The target is a DUF1484 family protein from Burkholderiaceae.

Target sequence: MQKDEATLARRKPIQTNEASAVARRGRAERLEAVRIAIRELVVEISQAADVELLDLMADEVGSLARHRAAQEARTWAATAGVTLETGLMQLDRALPNREGSPQ

Starting minibinder sequence: SLEYFDFYVENMKYFFELLESMPLSGEARKKLKKFKKEFIKLVPEVEENPENYKKFRKNAKEFVKFAKEILQ

Here is the predicted structure of the unmutated complex.
Amino acid sequence: MQKDEATLARRKPIQTNEASAVARRGRAERLEAVRIAIRELVVEISQAADVELLDLMADEVGSLARHRAAQEARTWAATAGVTLETGLMQLDRALPNREGSPQ
Amino acid sequence: SLEYFDFYVENMKYFFELLESMPLSGEARKKLKKFKKEFIKLVPEVEENPENYKKFRKNAKEFVKFAKEILQ
């Protein structure tokens, strides 16, 4: 009795699996876009805080409280960047690894 | 005043590390090293005699001008 070659052919994906794969790929692409945008924003805020701090150091009439606020903003930007990267890593783990390797 | 001295010291240390991590021209890197060397010399001089703060502050303001040119 011949082993069924048609059984191997029937293992090809069904159309509903294709729609699910497209949706998963779309969510992965959205996550990457958000990751890039967050990294760019953290860089922008950090650079703005650096320039603000230098401006205040050049301006001898500024209050020490204002200087400390600028320094704290720089620290918060760095801390926020780390926290956001951790959250994005957790989201990435909620996605399938890749379309060709279903779990 | 001396309260600003601690603030300048903290932030100049930060900017030395930041600028040292950047790809700088040879001329800019040489200036950075000179500013850092002068900073290391001046900090203990202010701590020993607060009258030296004016000399430190002048160097710090020149460094700030230099750092702004690089970062902007």
């Amino acid at each position: 009795m011949q082993k069924d070659e048609a059984t191997l052919a029937r293992r090809k994906p069904i159309q509903t699996n294709e729609a699910s794969a497209v949706a998963r790929r779309g969510r992965a692409e959205r996550l990457e876009a958000v990751r890039i945008a967050i990294r760019e924003l953290v860089v922008e805020i950090s650079q703005a805080a650096d320039v603000e701090l230098l401006d205040l150091m050049a301006d001898e009439v500024g209050s020490l409280a204002r200087h400390r606020a600028a320094q704290e903003a720089r620290t918060w930007a760095a801390t926020a960047g780390v926290t956001l990267e951790t959250g994005l890593m957790q989201l990435d783990r909620a996605l399938p690894n890749r379309e060709g390797s279903p779990q | 005043s001396l309260e600003y001295f601690d603030f300048y010291v903290e932030n100049m240390k930060y900017f030395f590390e930041l600028l040292e991590s950047m790809p700088l021209s040879g001329e800019a890197r040489k200036k950075l090293k000179k500013f850092k060397k002068e900073f290391i010399k001046l900090v203990p001089e202010v701590e020993e005699n607060p009258e030296n703060y004016k000399k430190f502050r002048k160097n710090a303001k020149e460094f700030v001008k230099f750092a702004k040119e690089i970062l902007q």

Every structure and every effect on binding described here is computed, not measured.

## Step 1: Positions 3, 14 and 18

We begin in the binder's first helix, with Glu3 to Phe, Tyr14 to Glu and Leu18 to Asn. On the target, Glu3 touches Leu64, Tyr14 hydrogen-bonds to Asp50 and leans on Arg74, and Leu18 grazes Asp50.

The variant ranks lower, so we keep the starting design. Phe3 still touches target Leu64, and Glu14 forms a salt bridge with target Arg74. That charge pair may not repay the ring's lost packing and hydrogen bond.

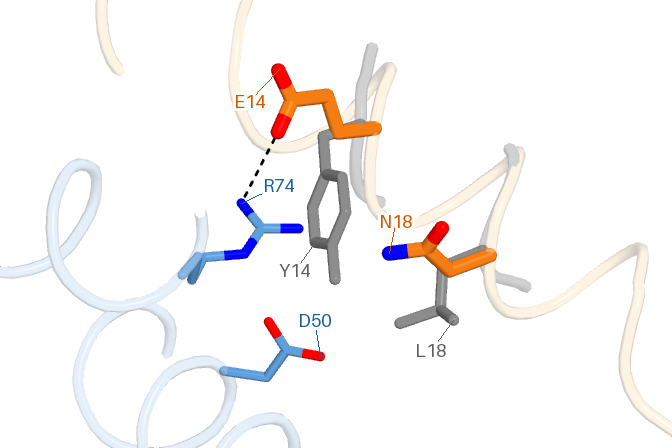
Tyr14 to Glu and Leu18 to Asn, with old side chains gray, new ones orange, and target Asp50 and Arg74 blue. Throughout, dashed lines are the polar contacts of just the one model drawn; the description keeps to bonds found in a majority of the models.

## Step 2: Positions 12, 14 and 15

Next come Met12 to Ile, Tyr14 to Gln and Phe15 to Ile. Met12 brushes target Met57, while Phe15 spreads across target Asp50, Leu53, Leu54 and Met57.

This design is predicted to bind more weakly. Gln14 hydrogen-bonds to target Arg74, but Ile15 reaches only target Leu54, probably leaving a largely hydrophobic patch poorly covered.

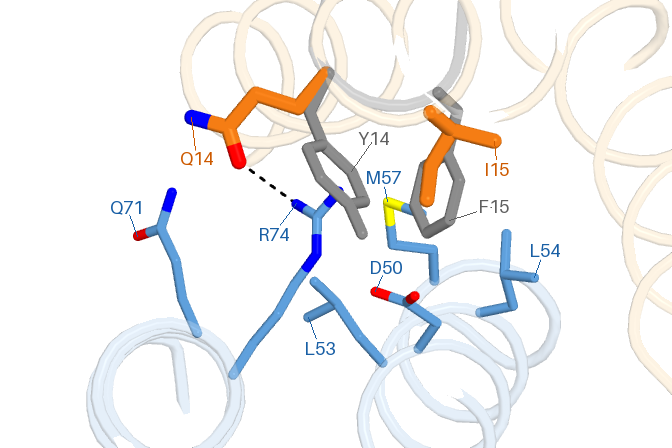
Phe15 to Ile and Tyr14 to Gln, beside target Asp50, Leu54 and Arg74.

## Step 3: Positions 4, 60 and 64

Now we pair Tyr4 to Leu with Ala60 to Val and Val64 to Ala in the third helix. Tyr4 hydrogen-bonds to the target backbone at Gly62 and Leu64, Ala60 has no lasting contact, and Val64 meets target Leu54, Met57 and Ala58.

The combination is predicted to be advantageous and becomes the running best. Leu4 keeps only its packing against target Leu64, but Val60 reaches target Met57, and Ala64 retains valine's partners. Redistributing the bulk may let the helix sit more comfortably.

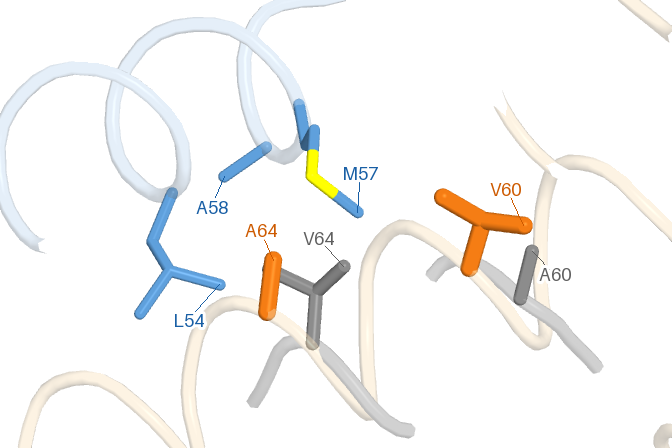
Val64 to Ala and Ala60 to Val, beside target Leu54, Met57 and Ala58.

## Step 4: Positions 12, 15 and 60

On that background, consider Met12 to Ile, Phe15 to Asn and Val60 to Tyr. All the outgoing residues touch target Met57.

The result is expected to be a weaker binder. Ile12 and Asn15 largely leave the interface. Tyr60 meets target Met57 and Ala58 while binder Ala64 loses them, suggesting that the ring props the helix away.

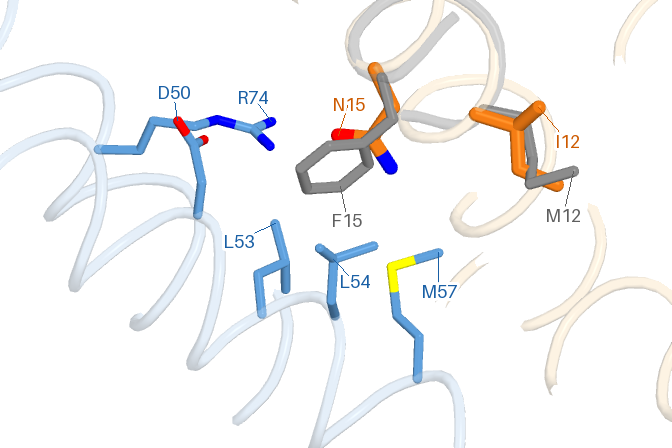
Phe15 to Asn and Met12 to Ile, near target Leu54 and Met57.

## Step 5: Positions 7, 8 and 57

Here we have Phe7 to Tyr, Tyr8 to Thr and Arg57 to Ala. On the target, Phe7 contacts Leu53, Leu64, His67, Arg68 and Gln71, Tyr8 contacts Met57 and His67, and Arg57 hydrogen-bonds to the Met57 backbone.

These mutations are predicted to be damaging. Tyr7 loses target Leu53 and His67, and Thr8 and Ala57 disengage, presumably too short to reach across.

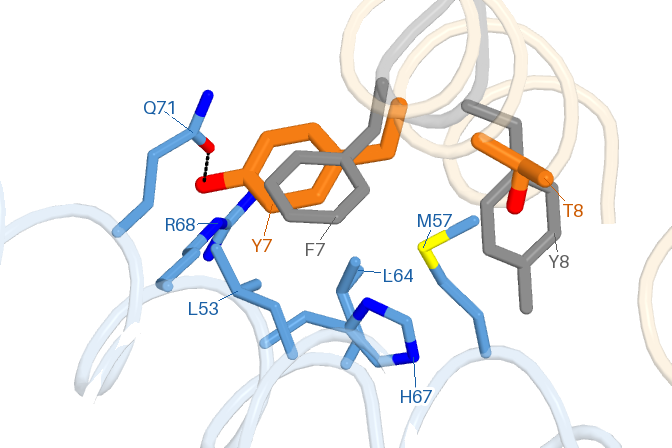
Phe7 to Tyr and Tyr8 to Thr, near target Leu53, Met57 and His67.

## Step 6: Positions 7, 11 and 71

Take Phe7 to Gln, Asn11 to Ser and Leu71 to Ile. Phe7 has the broad footprint we just saw. Asn11 touches target Leu53 and hydrogen-bonds to target Arg74, and Leu71 only skims the surface.

This design is predicted to bind more tightly, and we carry all three mutations forward. Gln7 lies against target His67 and Arg68, with binder Glu3 now salt-bridging the latter. Ser11 touches target Met57 and hydrogen-bonds to target His67 and Gln71, while the Ile71 backbone bonds to target Gln47. Better-matched polar contacts may explain the gain, though no mutation is isolated.

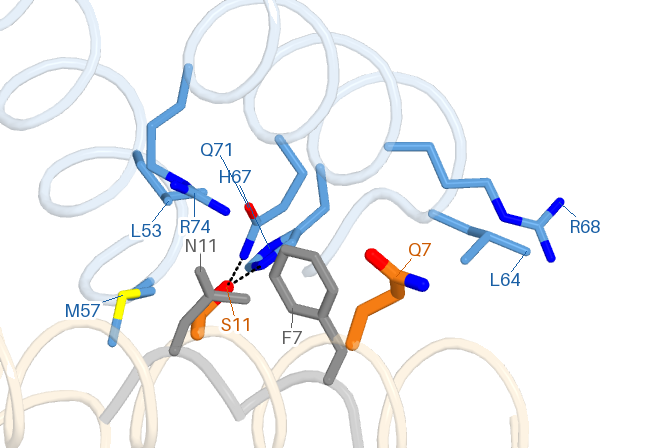
Phe7 to Gln and Asn11 to Ser, near target His67, Arg68 and Gln71.

## Step 7: Positions 11, 30 and 61

What about Ser11 to Asp, Lys30 to Arg and Lys61 to Ala? Ser11 holds those hydrogen bonds, Lys30 sits outside the interface in the second helix, and Lys61 pairs with target Glu60.

The variant ranks lower than the running best. Asp11 preserves serine's contacts, but the salt bridges to target Glu60 and Arg68 disappear, which plausibly accounts for the drop.

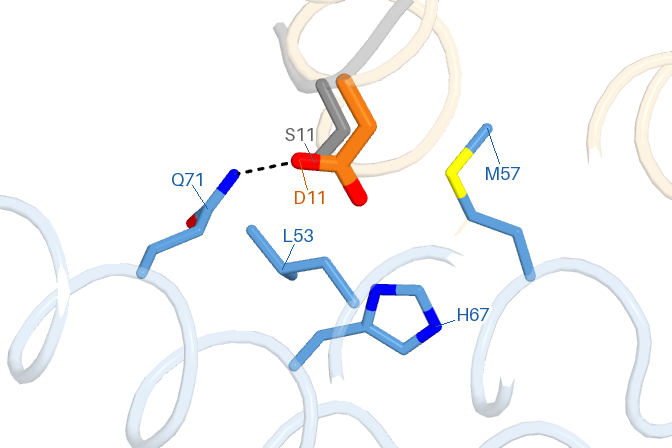
Ser11 to Asp, beside target Met57, His67 and Gln71.

## Step 8: Positions 3, 8 and 15

We move to Glu3 to Tyr, Tyr8 to His and Phe15 to Tyr. On the target, Glu3 pairs with Arg68, Tyr8 spans Met57 and His67, and Phe15 covers the hydrophobic patch.

A weaker binder is expected. Tyr3 gives up the salt bridge, and His8 loses target His67. Tyr15 hydrogen-bonds to target Asp50 as binder Tyr14 lets go, so the added hydroxyl seems to compete with its neighbour.

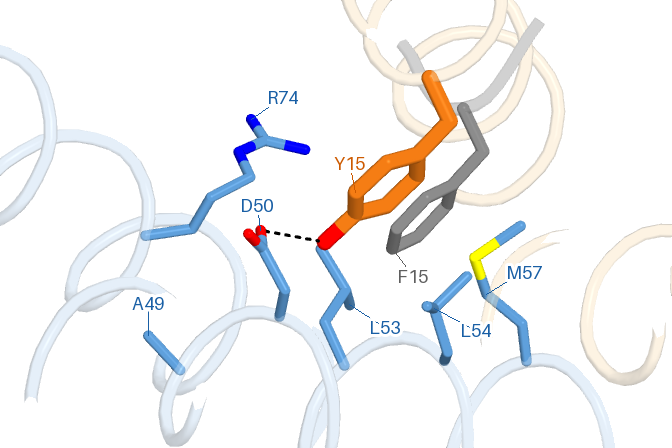
Phe15 to Tyr, against target Asp50, Leu53, Leu54 and Met57.

## Step 9: Positions 4, 10 and 15

This step brings Leu4 to Met, Glu10 to Tyr and Phe15 to Trp. Besides Phe15 on its patch, Leu4 rests on target Gly62 and Leu64, and Glu10 grazes target Gln71.

Binding is predicted to be much weaker. Yet all the new residues make contact, and Trp15 keeps phenylalanine's partners. Binder Tyr8 loses target Met57, hinting at crowding, but the contacts hardly explain so large a fall.

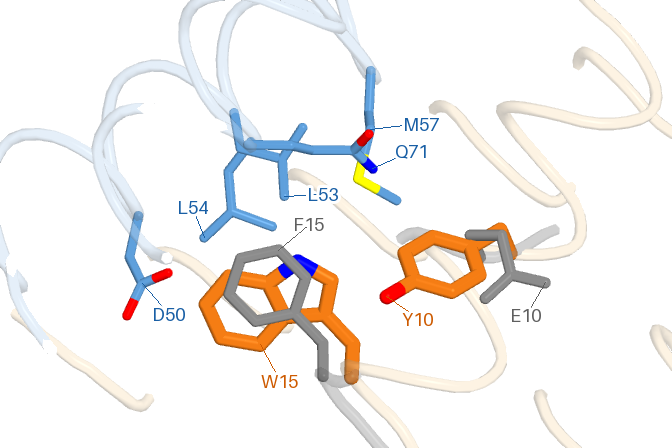
Phe15 to Trp and Glu10 to Tyr, near target Leu54, Met57 and Gln71.

## Step 10: Positions 8, 60 and 67

Now try Tyr8 to Val, Val60 to Ile and Ala67 to Asn. Tyr8 and Val60 both touch target Met57, and Ala67 faces target Leu54.

The design ranks far lower. No reliable bound arrangement emerges, so we cannot read new contacts. Losing the ring and placing an amide against leucine are both possible causes.

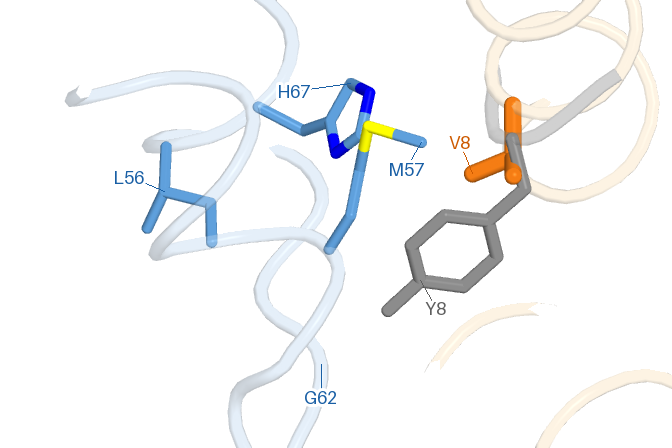
Tyr8 to Val, overlaid on the earlier design's pose near target Met57 and His67.

## Step 11: Positions 15, 64 and 71

The mutations are Phe15 to Thr, Ala64 to Trp and Ile71 to Tyr. Phe15 and Ala64 share target Leu54 and Met57, while Ile71 meets target Gln47.

Together they are predicted to be very damaging. Thr15 scarcely reaches the patch, and Tyr71 shifts to target Asp50 and Leu54. Trp64 hydrogen-bonds to the target backbone but may act as a wedge, since binder Tyr8 and Ser11 lose target Met57.

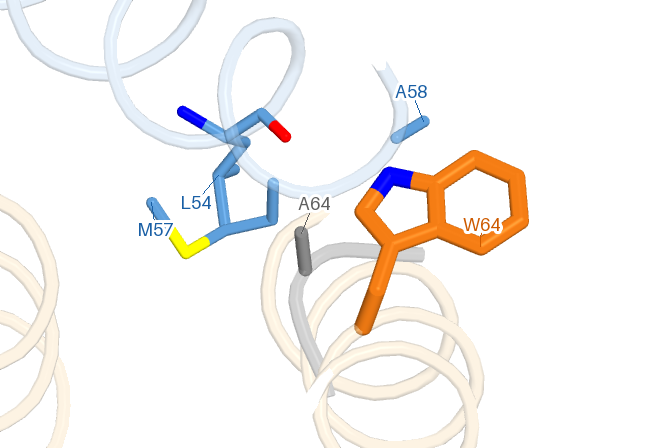
Ala64 to Trp, beside target Leu54, Met57 and Ala58.

## Step 12: Positions 8, 14 and 64

Consider Tyr8 to Lys, Tyr14 to Ala and Ala64 to Leu. On the target, Tyr8 covers Met57 and His67, Tyr14 covers Asp50 and Arg74, and Ala64 sits against Leu54, Met57 and Ala58.

This is expected to be a far weaker binder, and its placement is too uncertain to assign contacts. Removing both rings while enlarging position 64 may spoil the fit.

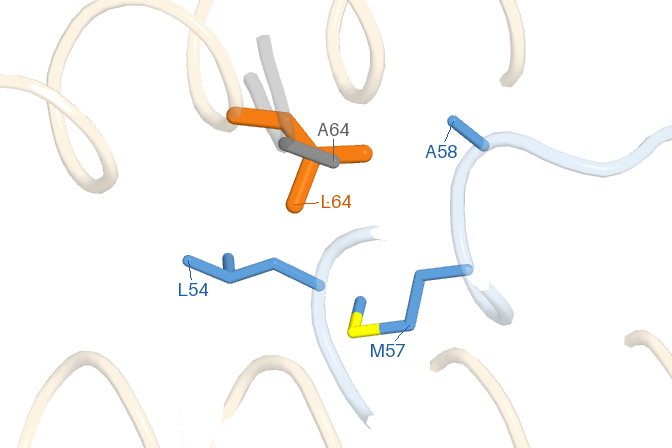
Ala64 to Leu, with target Leu54, Met57 and Ala58.

## Step 13: Positions 7, 14 and 68

Tyr14 to Ala returns, with Gln7 to Leu and Lys68 to Leu. Gln7 touches target His67 and Arg68, and Lys68 salt-bridges target Asp55.

The set is predicted to be tolerated, ranking about level, and the running best stays. Ala14 loses target Asp50, but Leu7 adds target Leu64 and Gln71, and Leu68 trades its salt bridge for target Val51 and Leu54. Either the new packing compensates, or the lost contacts matter little.

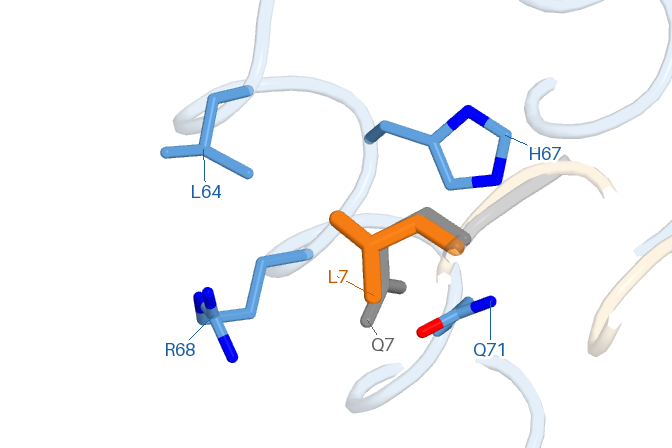
Gln7 to Leu, among target Leu64, His67, Arg68 and Gln71.

## Step 14: Positions 4, 18 and 57

Next are Leu4 to Ser, Leu18 to Arg and Arg57 to Gln. On the target, Leu4 contacts Gly62 and Leu64, Leu18 brushes Asp50, and Arg57 hydrogen-bonds to the backbone of Met57 and Asp59.

The variant is predicted to bind far more weakly. Arg18 gains a salt bridge to target Asp50, but Ser4 and Gln57 largely disengage. The grip around the target's loop probably counts for more.

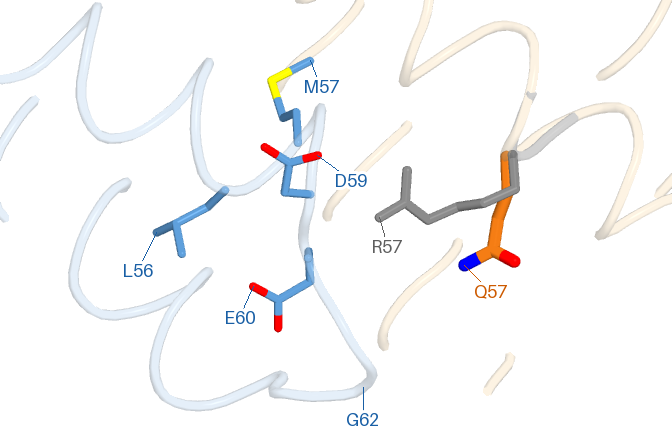
Arg57 to Gln, near target Met57, Asp59 and Glu60.

## Step 15: Positions 8, 57 and 61

We turn to Tyr8 to Ser, Arg57 to Val and Lys61 to Tyr. Tyr8 lies on target Met57 and His67, while the basic residues engage the target's loop at Asp59 and Glu60.

This ranks much lower. Ser8 and Val57 make only glancing contact, and Tyr61 keeps just target Ala58. Removing positive charge beside an acidic loop likely compounds the lost packing.

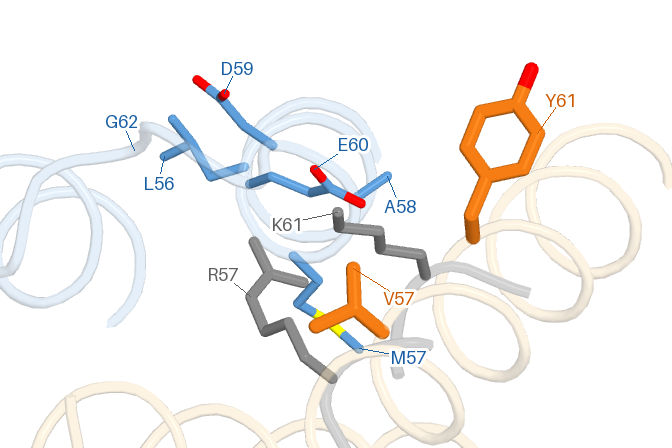
Lys61 to Tyr and Arg57 to Val, near target Ala58, Asp59 and Glu60.

## Step 16: Positions 4, 15 and 72

Here Phe15 to Trp, on the hydrophobic patch, accompanies Leu4 to Pro and Gln72 to Glu. Leu4 touches target Gly62 and Leu64, and Gln72 touches target Val51.

The mutations are predicted to be strongly damaging. Pro4 loses target Gly62, Glu72 disengages, and binder Ala64 loses target Leu54. Trp15 again keeps its partners, though its bulk may disturb nearby packing.

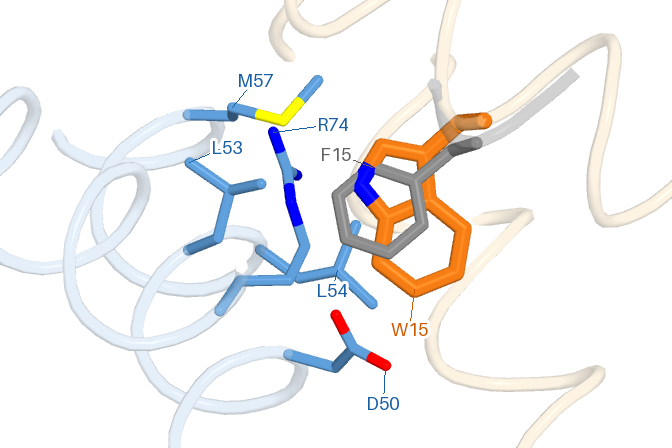
Phe15 to Trp, against target Asp50, Leu53, Leu54 and Met57.

## Step 17: Positions 8, 11 and 60

Take Tyr8 to Asp, Ser11 to Ala and Val60 to Ala, all at residues touching target Met57.

The design is expected to be a weaker binder. Ala11 keeps that contact but loses serine's hydrogen bonds, while Asp8 and Ala60 hardly reach the methionine, probably leaving it less enclosed.

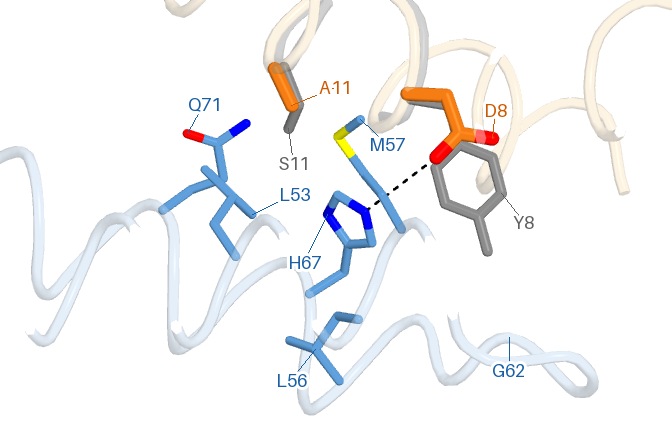
Ser11 to Ala and Tyr8 to Asp, near target Met57, His67 and Gln71.

## Step 18: Positions 7, 60 and 64

Gln7 to Phe, Val60 to Ala and Ala64 to Val each restore a starting residue. Gln7 meets target His67 and Arg68, and the other two share target Met57.

The variant ranks far lower. Phe7 adds target Leu64 and Val64 keeps alanine's partners, but Ala60 loses contact, and binder Lys61 no longer nestles against target Ala58 and Glu60. This supports the idea that the third helix prefers valine at 60 and alanine at 64.

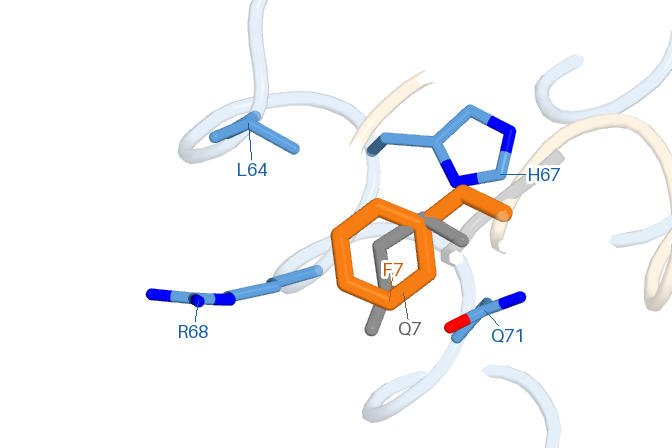
Gln7 to Phe, beside target Leu64, His67 and Arg68.

## What this target wants

The best design overall comes from step 6 and ranks far higher than the start. It carries Tyr4 to Leu, Phe7 to Gln, Asn11 to Ser, Ala60 to Val, Val64 to Ala and Leu71 to Ile.

Final sequence: SLELFDQYVESMKYFFELLESMPLSGEARKKLKKFKKEFIKLVPEVEENPENYKKFRKNVKEFAKFAKEIIQ

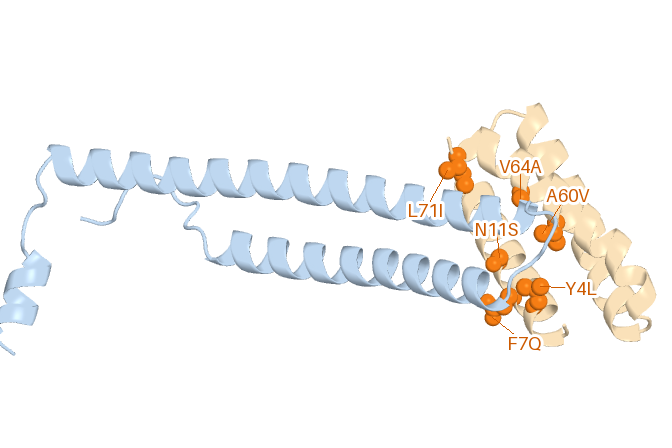
The final complex, with the target pale blue, the binder pale orange and the mutated side chains as orange spheres.

Its interface is predicted with confidence, but because mutations always come in groups, individual preferences remain inferences. The predictions favor a close hydrophobic fit around target Leu54 and Met57, built from binder Phe15, Tyr8, a medium-sized Val60 and small Ala64 and Ala67.

Around that core, they favor leucine at binder position 4 against target Leu64, a small hydrogen-bonding serine at 11 facing target His67 and Gln71, and long, basic side chains at 57 and 61 beside the target's acidic loop. Binder positions 7, 14 and 68 look more negotiable, at least when changed together.

The predictions argue against shrinking or enlarging binder Phe15, replacing Tyr8, adding bulk at position 64, and stripping the positive charges that face the loop. A new salt bridge or hydrogen bond elsewhere seems unlikely to make up for a poorer fit around target Met57.